Student: The target is UDP-glucose 4-epimerase, with this sequence: MKRLSSTPKALEVVTMLEDKFGRLMFYQAGGCCEGTQPQCFEEGGFYLRTGDVCIGQIKDFKFWIDKDLFEYWKFSHFELDVVDGFGPGGFSLETPYGKTFKVNYTLFSPDELDQLEPISRFGED

The starting design is a 68-residue minibinder: MISAEIYKKGNRLRNYAYLITEEIDERLKLEFEDVDEADAIAEFYRQANKIVGKYRIFEYDIRFIDLN

Here is the predicted structure of the unmutated complex.
């Protein structure tokens, strides 16, 4: 059972950004509110801390979650999506093109939790 | 603050300034030929991320200030 997927619309935007900037990364920082926006950076453009969690990949670009936030989100499937419109997500690369990445969350069932693929943590391999 | 002067064909097209913290004062000069404004802004974002990613500034007070 994978922890991460993407919609076709989100994948199109990721492909466009890859064509323009090369390798990418995604980072979901802390936030107490549903709808906290993931950010898309150039690979290496946001410094990871030891223990930050990779939950999967969009294409071959890693999606990271803050190490402390992961204890909150480890029970949820993340679907990377994208909407049109203005979103103040810091310096996320999709924003100048009128796009805003978002995550659709769904809780895993108990059976799905037992079948999850292992995560990896930055600096702990 | 991170600010940028964006030029197209030698003419200043726009100034952007983002108030992140008063302790950061960085200026970027970006020069482009025959590119969309969106591509220029995205390049500014990529350069700005090299600055803010080092400090792990995730939530900050961003204000768009037209310097001209």
């Amino acid at each position: 059972m994978k922890r991460l997927s993407s919609t076709p619309k989100a994948l199109e935007v990721v492909t466009m950004l890859e064509d323009k900037f090369g390798r990418l990364m995604f980072y979901q920082a802390g936030g107490c509110c549903e709808g906290t926006q993931p950010q898309c950076f150039e690979e290496g453009g946001f410094y990871l801390r030891t223990g930050d969690v990779c939950i999967g990949q969009i294409k071959d670009f890693k999606f990271w979650i803050d190490k402390d936030l992961f204890e909150y989100w480890k029970f949820s499937h993340f679907e990377l999506d994208v909407v049109d419109g203005f979103g103040p997500g810091g310096f996320s690369l999709e924003t100048p093109y009128g796009k805003t990445f978002k995550v659709n969350y769904t809780l895993f069932s108990p059976d799905e939790l037992d079948q999850l693929e292992p995560i990896s943590r930055f600096g702990e391999d | 603050m991170i600010s940028a002067e964006i030029y197209k064909k030698g003419n200043r097209l726009r100034n952007y300034a983002y108030l992140i913290t008063e302790e950061i004062d960085e200026r970027l000069k970006l020069e482009f030929e025959d590119v969309d404004e969106a591509d220029a802004i995205a390049e500014f974002y990529r350069q700005a991320n090299k600055i803010v990613g080092k400090y792990r500034i995730f939530e900050y007070d961003i204000r768009f200030i037209d310097l001209n």

Where do the two meet?

Tutor: Every structure and binding effect here is computed, not measured. The binder's helix lies across target Phe21, Phe41, Phe91, Pro96 and Tyr97, with salt bridges from binder Asp39 to target Lys20 and from binder Arg46 to target Glu42. In the following binder loop, Arg56 reaches target Asp52 and Asp66, and Phe58 rests against target Tyr27 and Ala29.

Student: Does the binder edit Glu43Ile raise, lower or preserve binding?

Tutor: It is predicted to lower it. Glu43, on the helix, only grazes target Phe21, so its contacts do not explain the drop. The variant cannot be placed reliably, and the starting design remains the running best.

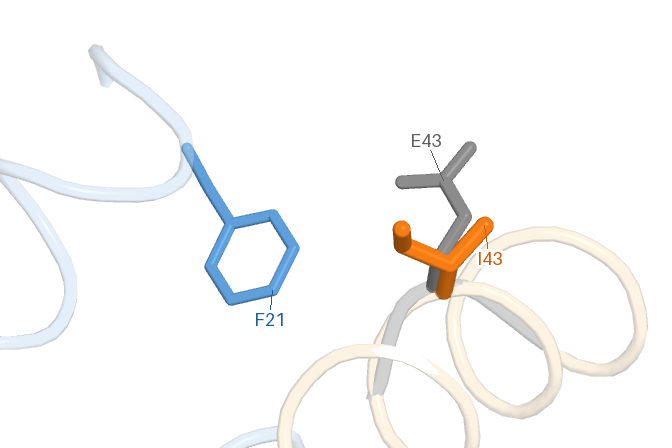
Glu43Ile beside target Phe21, with the old side chain gray, the new one orange and the target's residues blue. Throughout, dashed lines are the polar contacts of just the one model drawn; some don't hold up in repeat predictions, and the text doesn't count them.

Student: What does Arg56Gly do to target engagement?

Tutor: Probably weaker engagement. Besides its salt bridges, Arg56 hydrogen-bonds to target Tyr27 and the Tyr47 backbone, and lies against target Phe46 and the like-charged Arg49. Glycine has no side chain to fill that role, which likely explains why no dependable complex emerges.

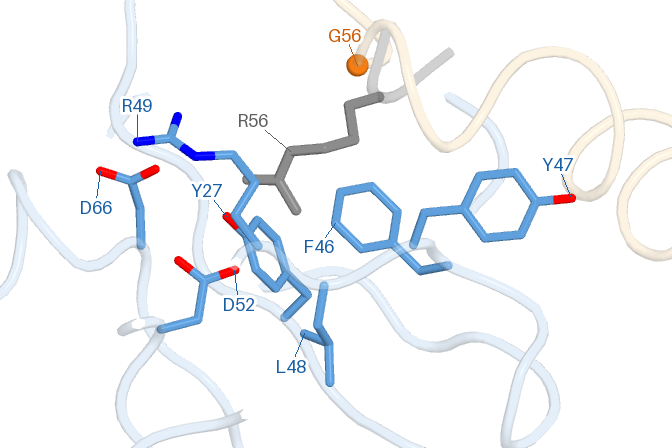
Arg56Gly among target Tyr27, Phe46, Tyr47, Arg49, Asp52 and Asp66.

Student: Does Asp39Val/Ala42Phe bind more tightly or more loosely than the running best?

Tutor: Far more loosely, by prediction, with no clear placement. Valine cannot keep Asp39's salt bridge to target Lys20 or its hydrogen bond to target Tyr97. Ala42 nestles among target Phe21, Pro96 and Tyr97, where a ring may be too large. Either helix edit could be responsible.

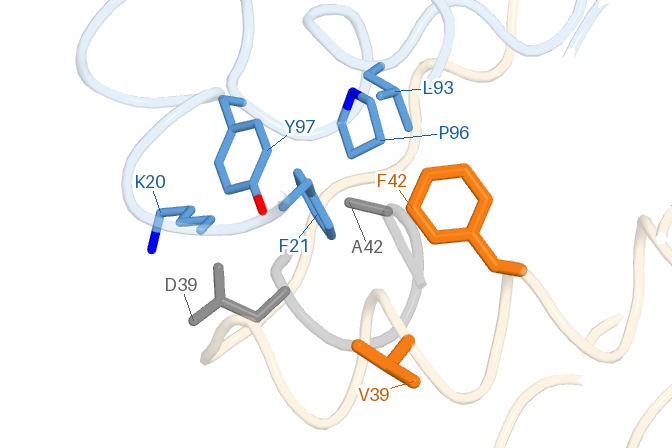
Asp39Val/Ala42Phe overlaid on the earlier pose, with target Lys20, Phe21, Pro96 and Tyr97.

Student: Would Asp39Asn/Ala48Thr improve, impair or maintain binding?

Tutor: It likely impairs it severely. Asparagine removes the charge facing target Lys20, and threonine adds a branch where Ala48 meets target Phe91. Both could hurt, but the variant's position is too uncertain to show how.

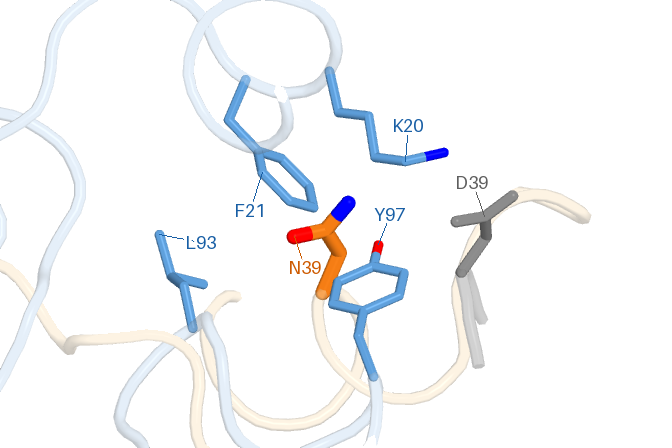
Asp39Asn overlaid on the earlier pose, with target Lys20, Phe21, Leu93 and Tyr97.

Student: Is Ala38Tyr better, worse or a tie?

Tutor: A predicted tie, so it is not kept. Ala38 touches target Tyr97 from the helix, whereas tyrosine finds no lasting partner. Binder Asp39 loses its salt bridge and hydrogen bond, while binder Asn49 gains contacts with target Leu93 and the Cys40 backbone, perhaps compensating.

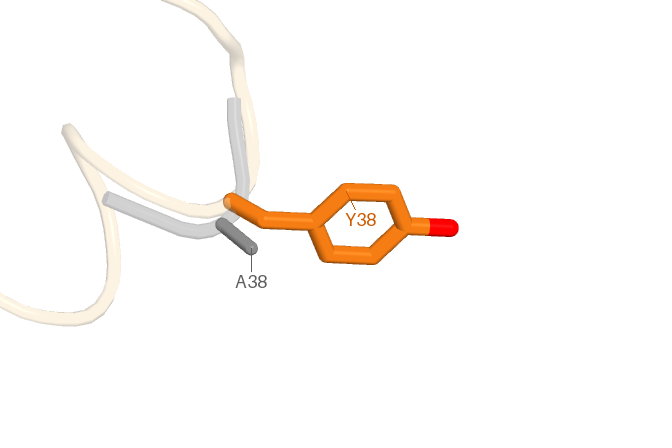
Ala38Tyr, with the old binder overlaid on the new pose and no target residue near enough to draw.

Student: True or false: Tyr18Met/Gly53Val would cost some binding.

Tutor: True, binding is predicted to fall, and no reliable pose remains. Tyr18, on the binder's second strand, touches target Phe91, and Gly53 makes a backbone hydrogen bond with target Tyr47. Valine may obstruct that close approach, though this round cannot separate the edits.

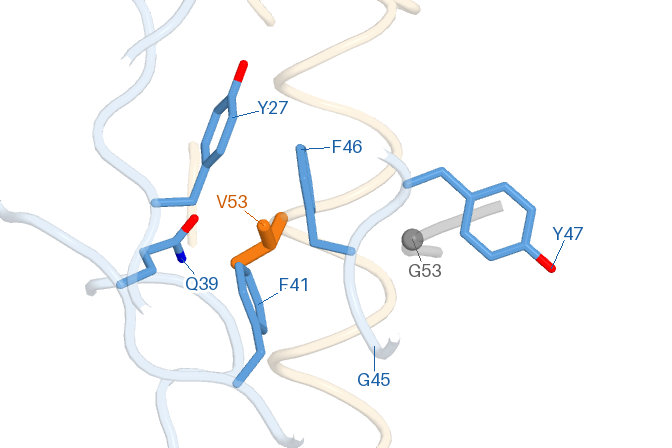
Gly53Val overlaid on the earlier pose, with target Tyr27, Phe41, Phe46 and Tyr47.

Student: Does Ala42Leu raise, lower or preserve binding?

Tutor: It is predicted to preserve it, and the running best stands. Leucine keeps target Pro96 and Tyr97 but loses Phe21. The binder shifts, giving up the salt bridge to target Lys20 and bringing its own Phe44 against target Phe91. Some extra bulk seems tolerable here, without benefit.

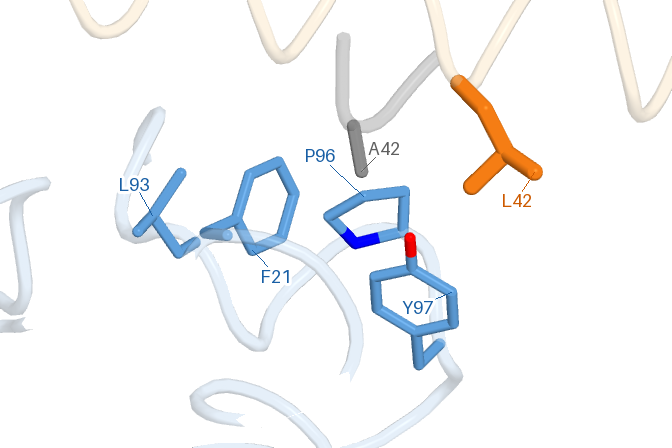
Ala42Leu with target Phe21, Leu93, Pro96 and Tyr97.

Student: What follows for engagement from Ile51Val?

Tutor: Probably stronger engagement, and this becomes the running best. Neither side chain at this helix position holds a target contact. Elsewhere, binder Ala4 and Leu19 meet target Phe91 as binder Tyr18 leaves it, and binder Tyr60 reaches target Gly90. The smaller residue may let the helix and strands settle differently around that target loop.

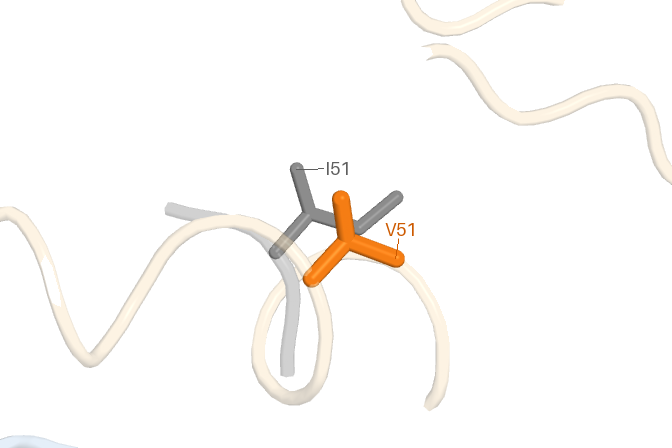
Ile51Val, with no target residue near enough to draw.

Student: With Val51 carried forward, does Arg46Pro/Phe58Val bind more tightly or more loosely?

Tutor: Much more loosely in the prediction, which yields no trustworthy arrangement. Proline removes Arg46's salt bridge to target Glu42 and may distort the helix. Valine probably cannot cover target Tyr27, Ala29 and Phe46 as Phe58 does. Their separate costs are unknown.

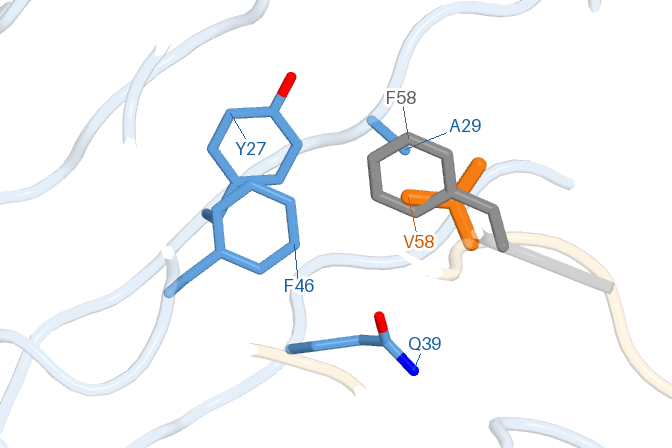
Phe58Val with target Tyr27, Ala29, Gln39 and Phe46.

Student: Would Asp39Glu/Ala42Phe improve, impair or maintain binding?

Tutor: It likely impairs it greatly, leaving the pose unresolved. Glutamate keeps the negative charge facing target Lys20, so charge alone is not enough. Its extra length, or the ring crowding target Phe21 and Tyr97, could be the trouble.

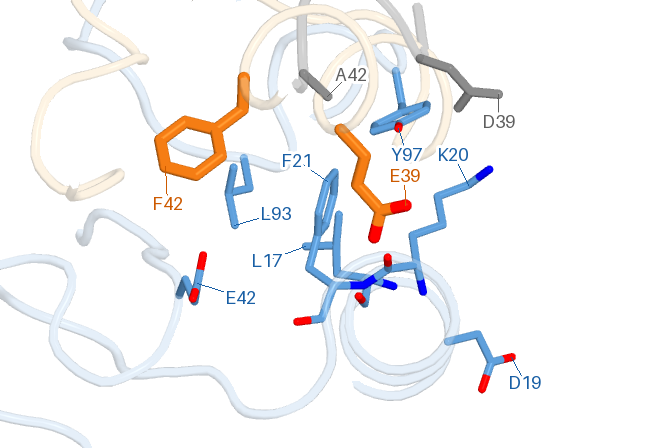
Asp39Glu/Ala42Phe overlaid on the earlier pose, with target Lys20, Phe21, Leu93 and Tyr97.

Student: How would you tag Ala38Met/Asp39His: better, worse or tie?

Tutor: Far worse, as modelled, with no settled placement. Both original residues contact target Tyr97, and mostly neutral histidine is a poor substitute for an acid beside target Lys20. Since position 38 tolerates tyrosine, histidine is the likelier cause, but that is an inference.

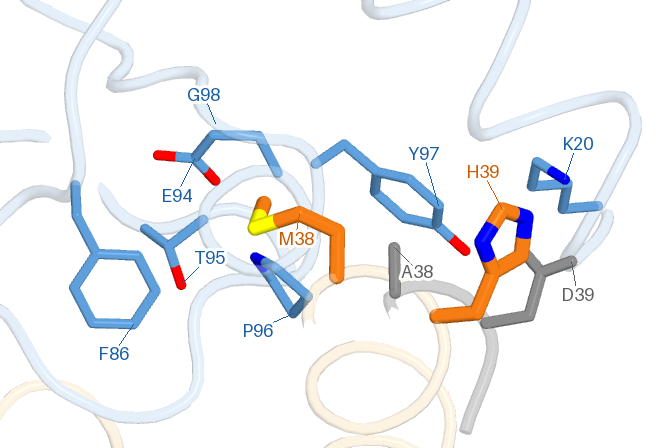
Ala38Met/Asp39His overlaid on the earlier pose, with target Lys20, Pro96 and Tyr97.

Student: True or false: Ala4Leu/Phe64Tyr would cost some binding.

Tutor: True, and the expected loss is large. Ala4, on the first strand, touches target Phe91, while Phe64, on the fourth, has no stable target contact. Leucine might crowd Phe91, or tyrosine might disturb the binder's fold; there is no dependable structure to decide.

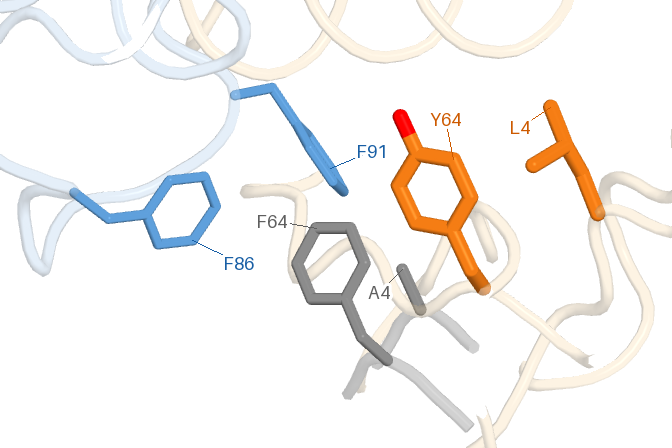
Ala4Leu/Phe64Tyr overlaid on the earlier pose, with target Phe86 and Phe91.

Student: Does Asp39Glu/Lys54Arg raise, lower or preserve binding?

Tutor: It lowers predicted binding sharply, and the binder's position becomes uncertain. Asp39 pairs with target Lys20, and Lys54 leans on target Tyr47 from the helix's end. Both charges survive, suggesting that length or shape matters in at least one place.

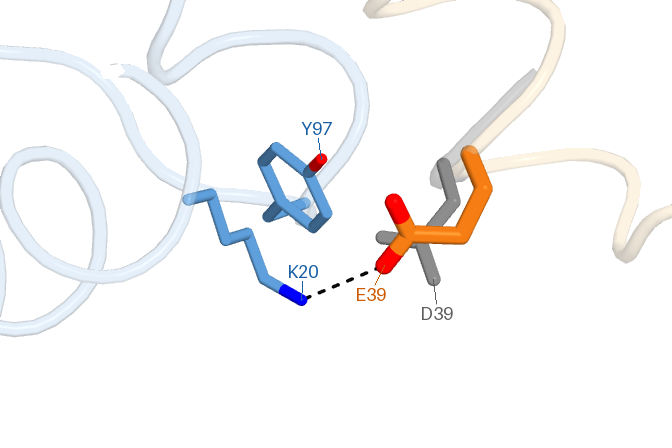
Asp39Glu with target Lys20 and Tyr97.

Student: What would Ala42Tyr/Lys50Asn mean for engagement?

Tutor: Probably much weaker engagement, with no well-defined complex. Lys50 only brushes target Glu42, while Ala42 sits against target Phe21, Pro96 and Tyr97. Crowding by a ring would fit the phenylalanine rounds, although each of these variants carries a second edit.

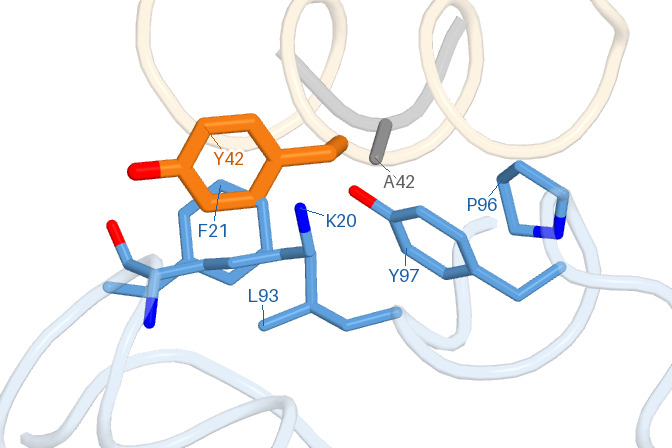
Ala42Tyr overlaid on the earlier pose, with target Phe21, Leu93, Pro96 and Tyr97.

Student: Does Asn15Leu/Lys29Glu bind more tightly or more loosely than the running best?

Tutor: Far more tightly, by prediction, so both edits join Val51 in the running best. Neither strand position has a steady target contact before or after. Binder Lys50 gains a salt bridge to target Glu42 and binder Ala38 reaches target Pro96, while binder Leu19 leaves target Phe91. An indirect effect through the fold is plausible, but the contacts hardly explain so large a gain.

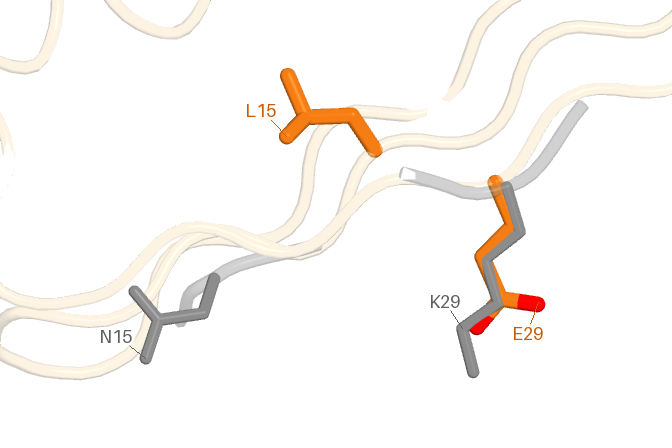
Asn15Leu/Lys29Glu, with the old binder overlaid on the new pose and no target residue near enough to draw.

Student: Would Ala42Thr/Asn49Ile improve, impair or maintain binding?

Tutor: It likely impairs it badly. Threonine adds contact with target Leu93, and isoleucine with target Phe46. However, Asn49's hydrogen bond from the helix to the target Phe91 backbone disappears, as does the one between binder Gly53 and target Tyr47. Extra nonpolar contact apparently cannot make up for the altered fit.

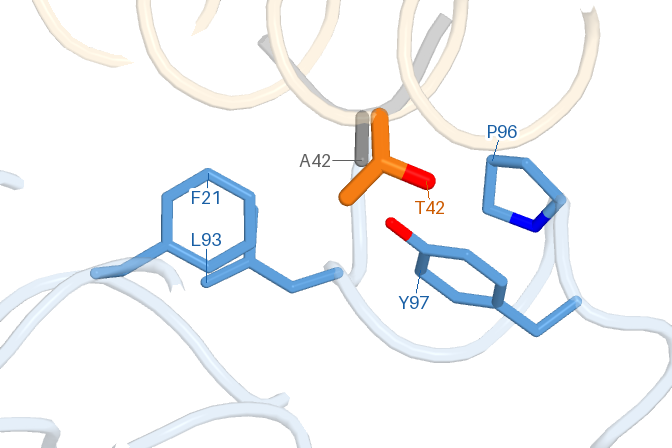
Ala42Thr with target Phe21, Leu93, Pro96 and Tyr97.

Student: Is Asn49Gln/Arg56Trp better, worse or a tie?

Tutor: Far worse, as computed. Glutamine hydrogen-bonds to the target backbone at Gly45 instead of Phe91. Tryptophan merely skims target Gly89 and Gly90, giving up arginine's salt bridges and hydrogen bonds, and the binder shifts. Losing that network would agree with Arg56Gly, though glutamine may contribute.

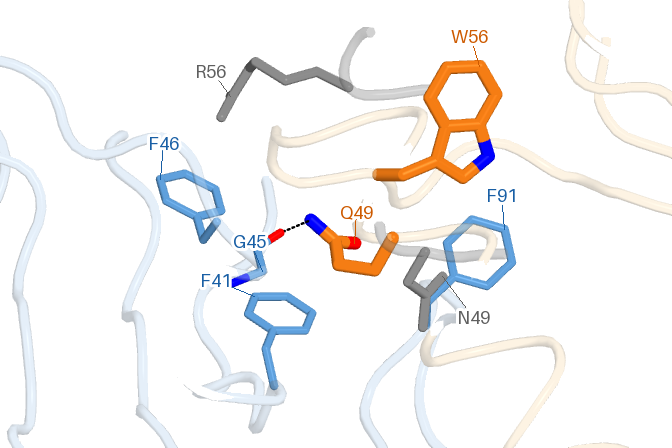
Asn49Gln/Arg56Trp, with the old binder overlaid on the new pose beside target Phe41, Gly45, Phe46 and Phe91.

Student: True or false: Ile41Val/Lys50Phe would cost some binding.

Tutor: False; predicted binding stays about level, and the running best is unchanged. Valine keeps isoleucine's contact with target Pro96. Phenylalanine trades the salt bridge for contact with target Glu42, Gly44 and Gly45. Binder Gly53's hydrogen bond also goes, so neither polar link seems indispensable.

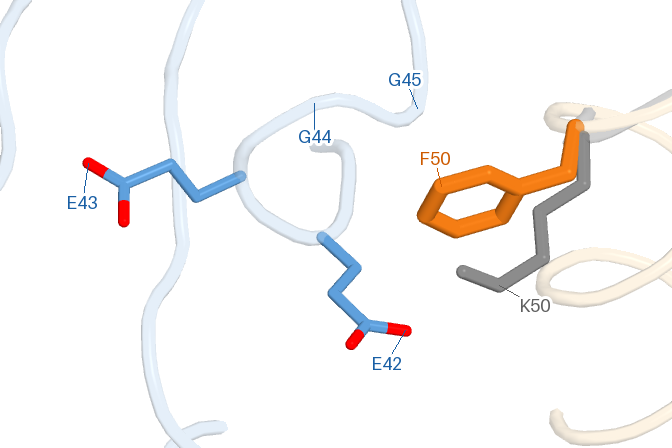
Lys50Phe with target Glu42, Glu43, Gly44 and Gly45.

Student: Which design comes out best overall?

Tutor: The one carrying Asn15Leu/Lys29Glu/Ile51Val, predicted to bind far better than the start: MISAEIYKKGNRLRLYAYLITEEIDERLELEFEDVDEADAIAEFYRQANKVVGKYRIFEYDIRFIDLN

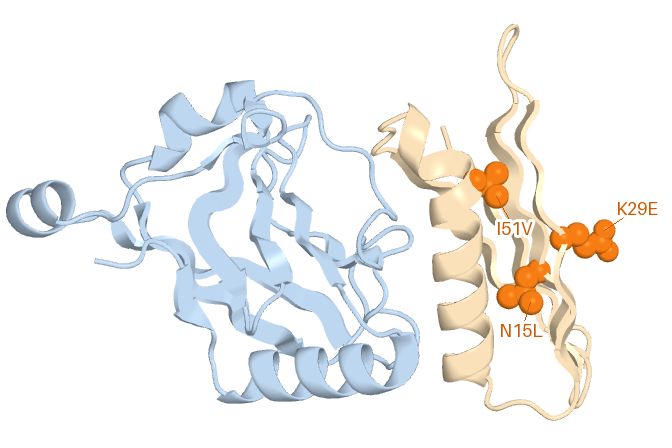
The final complex, with the target pale blue, the binder pale orange and the side chains that differ from the start as orange spheres.

Student: What does this target want from a binder?

Tutor: The predictions favor a nonpolar surround for target Phe91, supplied by binder Tyr45 and Ala48 on the helix and Ile2, Ala4, Tyr60 and Ile62 on the strands. Binder Ala38, Ile41 and Ala42 cover the target's Pro96 and Tyr97 patch, and binder Phe58 lays a ring against target Tyr27 and Phe46.

Among polar binder residues, they most clearly favor Arg56, facing target Asp52 and Asp66. They also favor keeping Asp39 for target Lys20, Arg46 for target Glu42 and Asn49 for the target Phe91 backbone, along with a tiny Gly53, though that evidence comes from paired edits.

They disfavor rings at binder position 42, proline within the helix and isoleucine at 43, with only the last tried alone. Leucine at 42, tyrosine at 38 and the Val41/Phe50 pair are tolerated. The predicted gains come from positions with no steady target contact, so the favored approach is to preserve the contact face and adjust the scaffold behind it.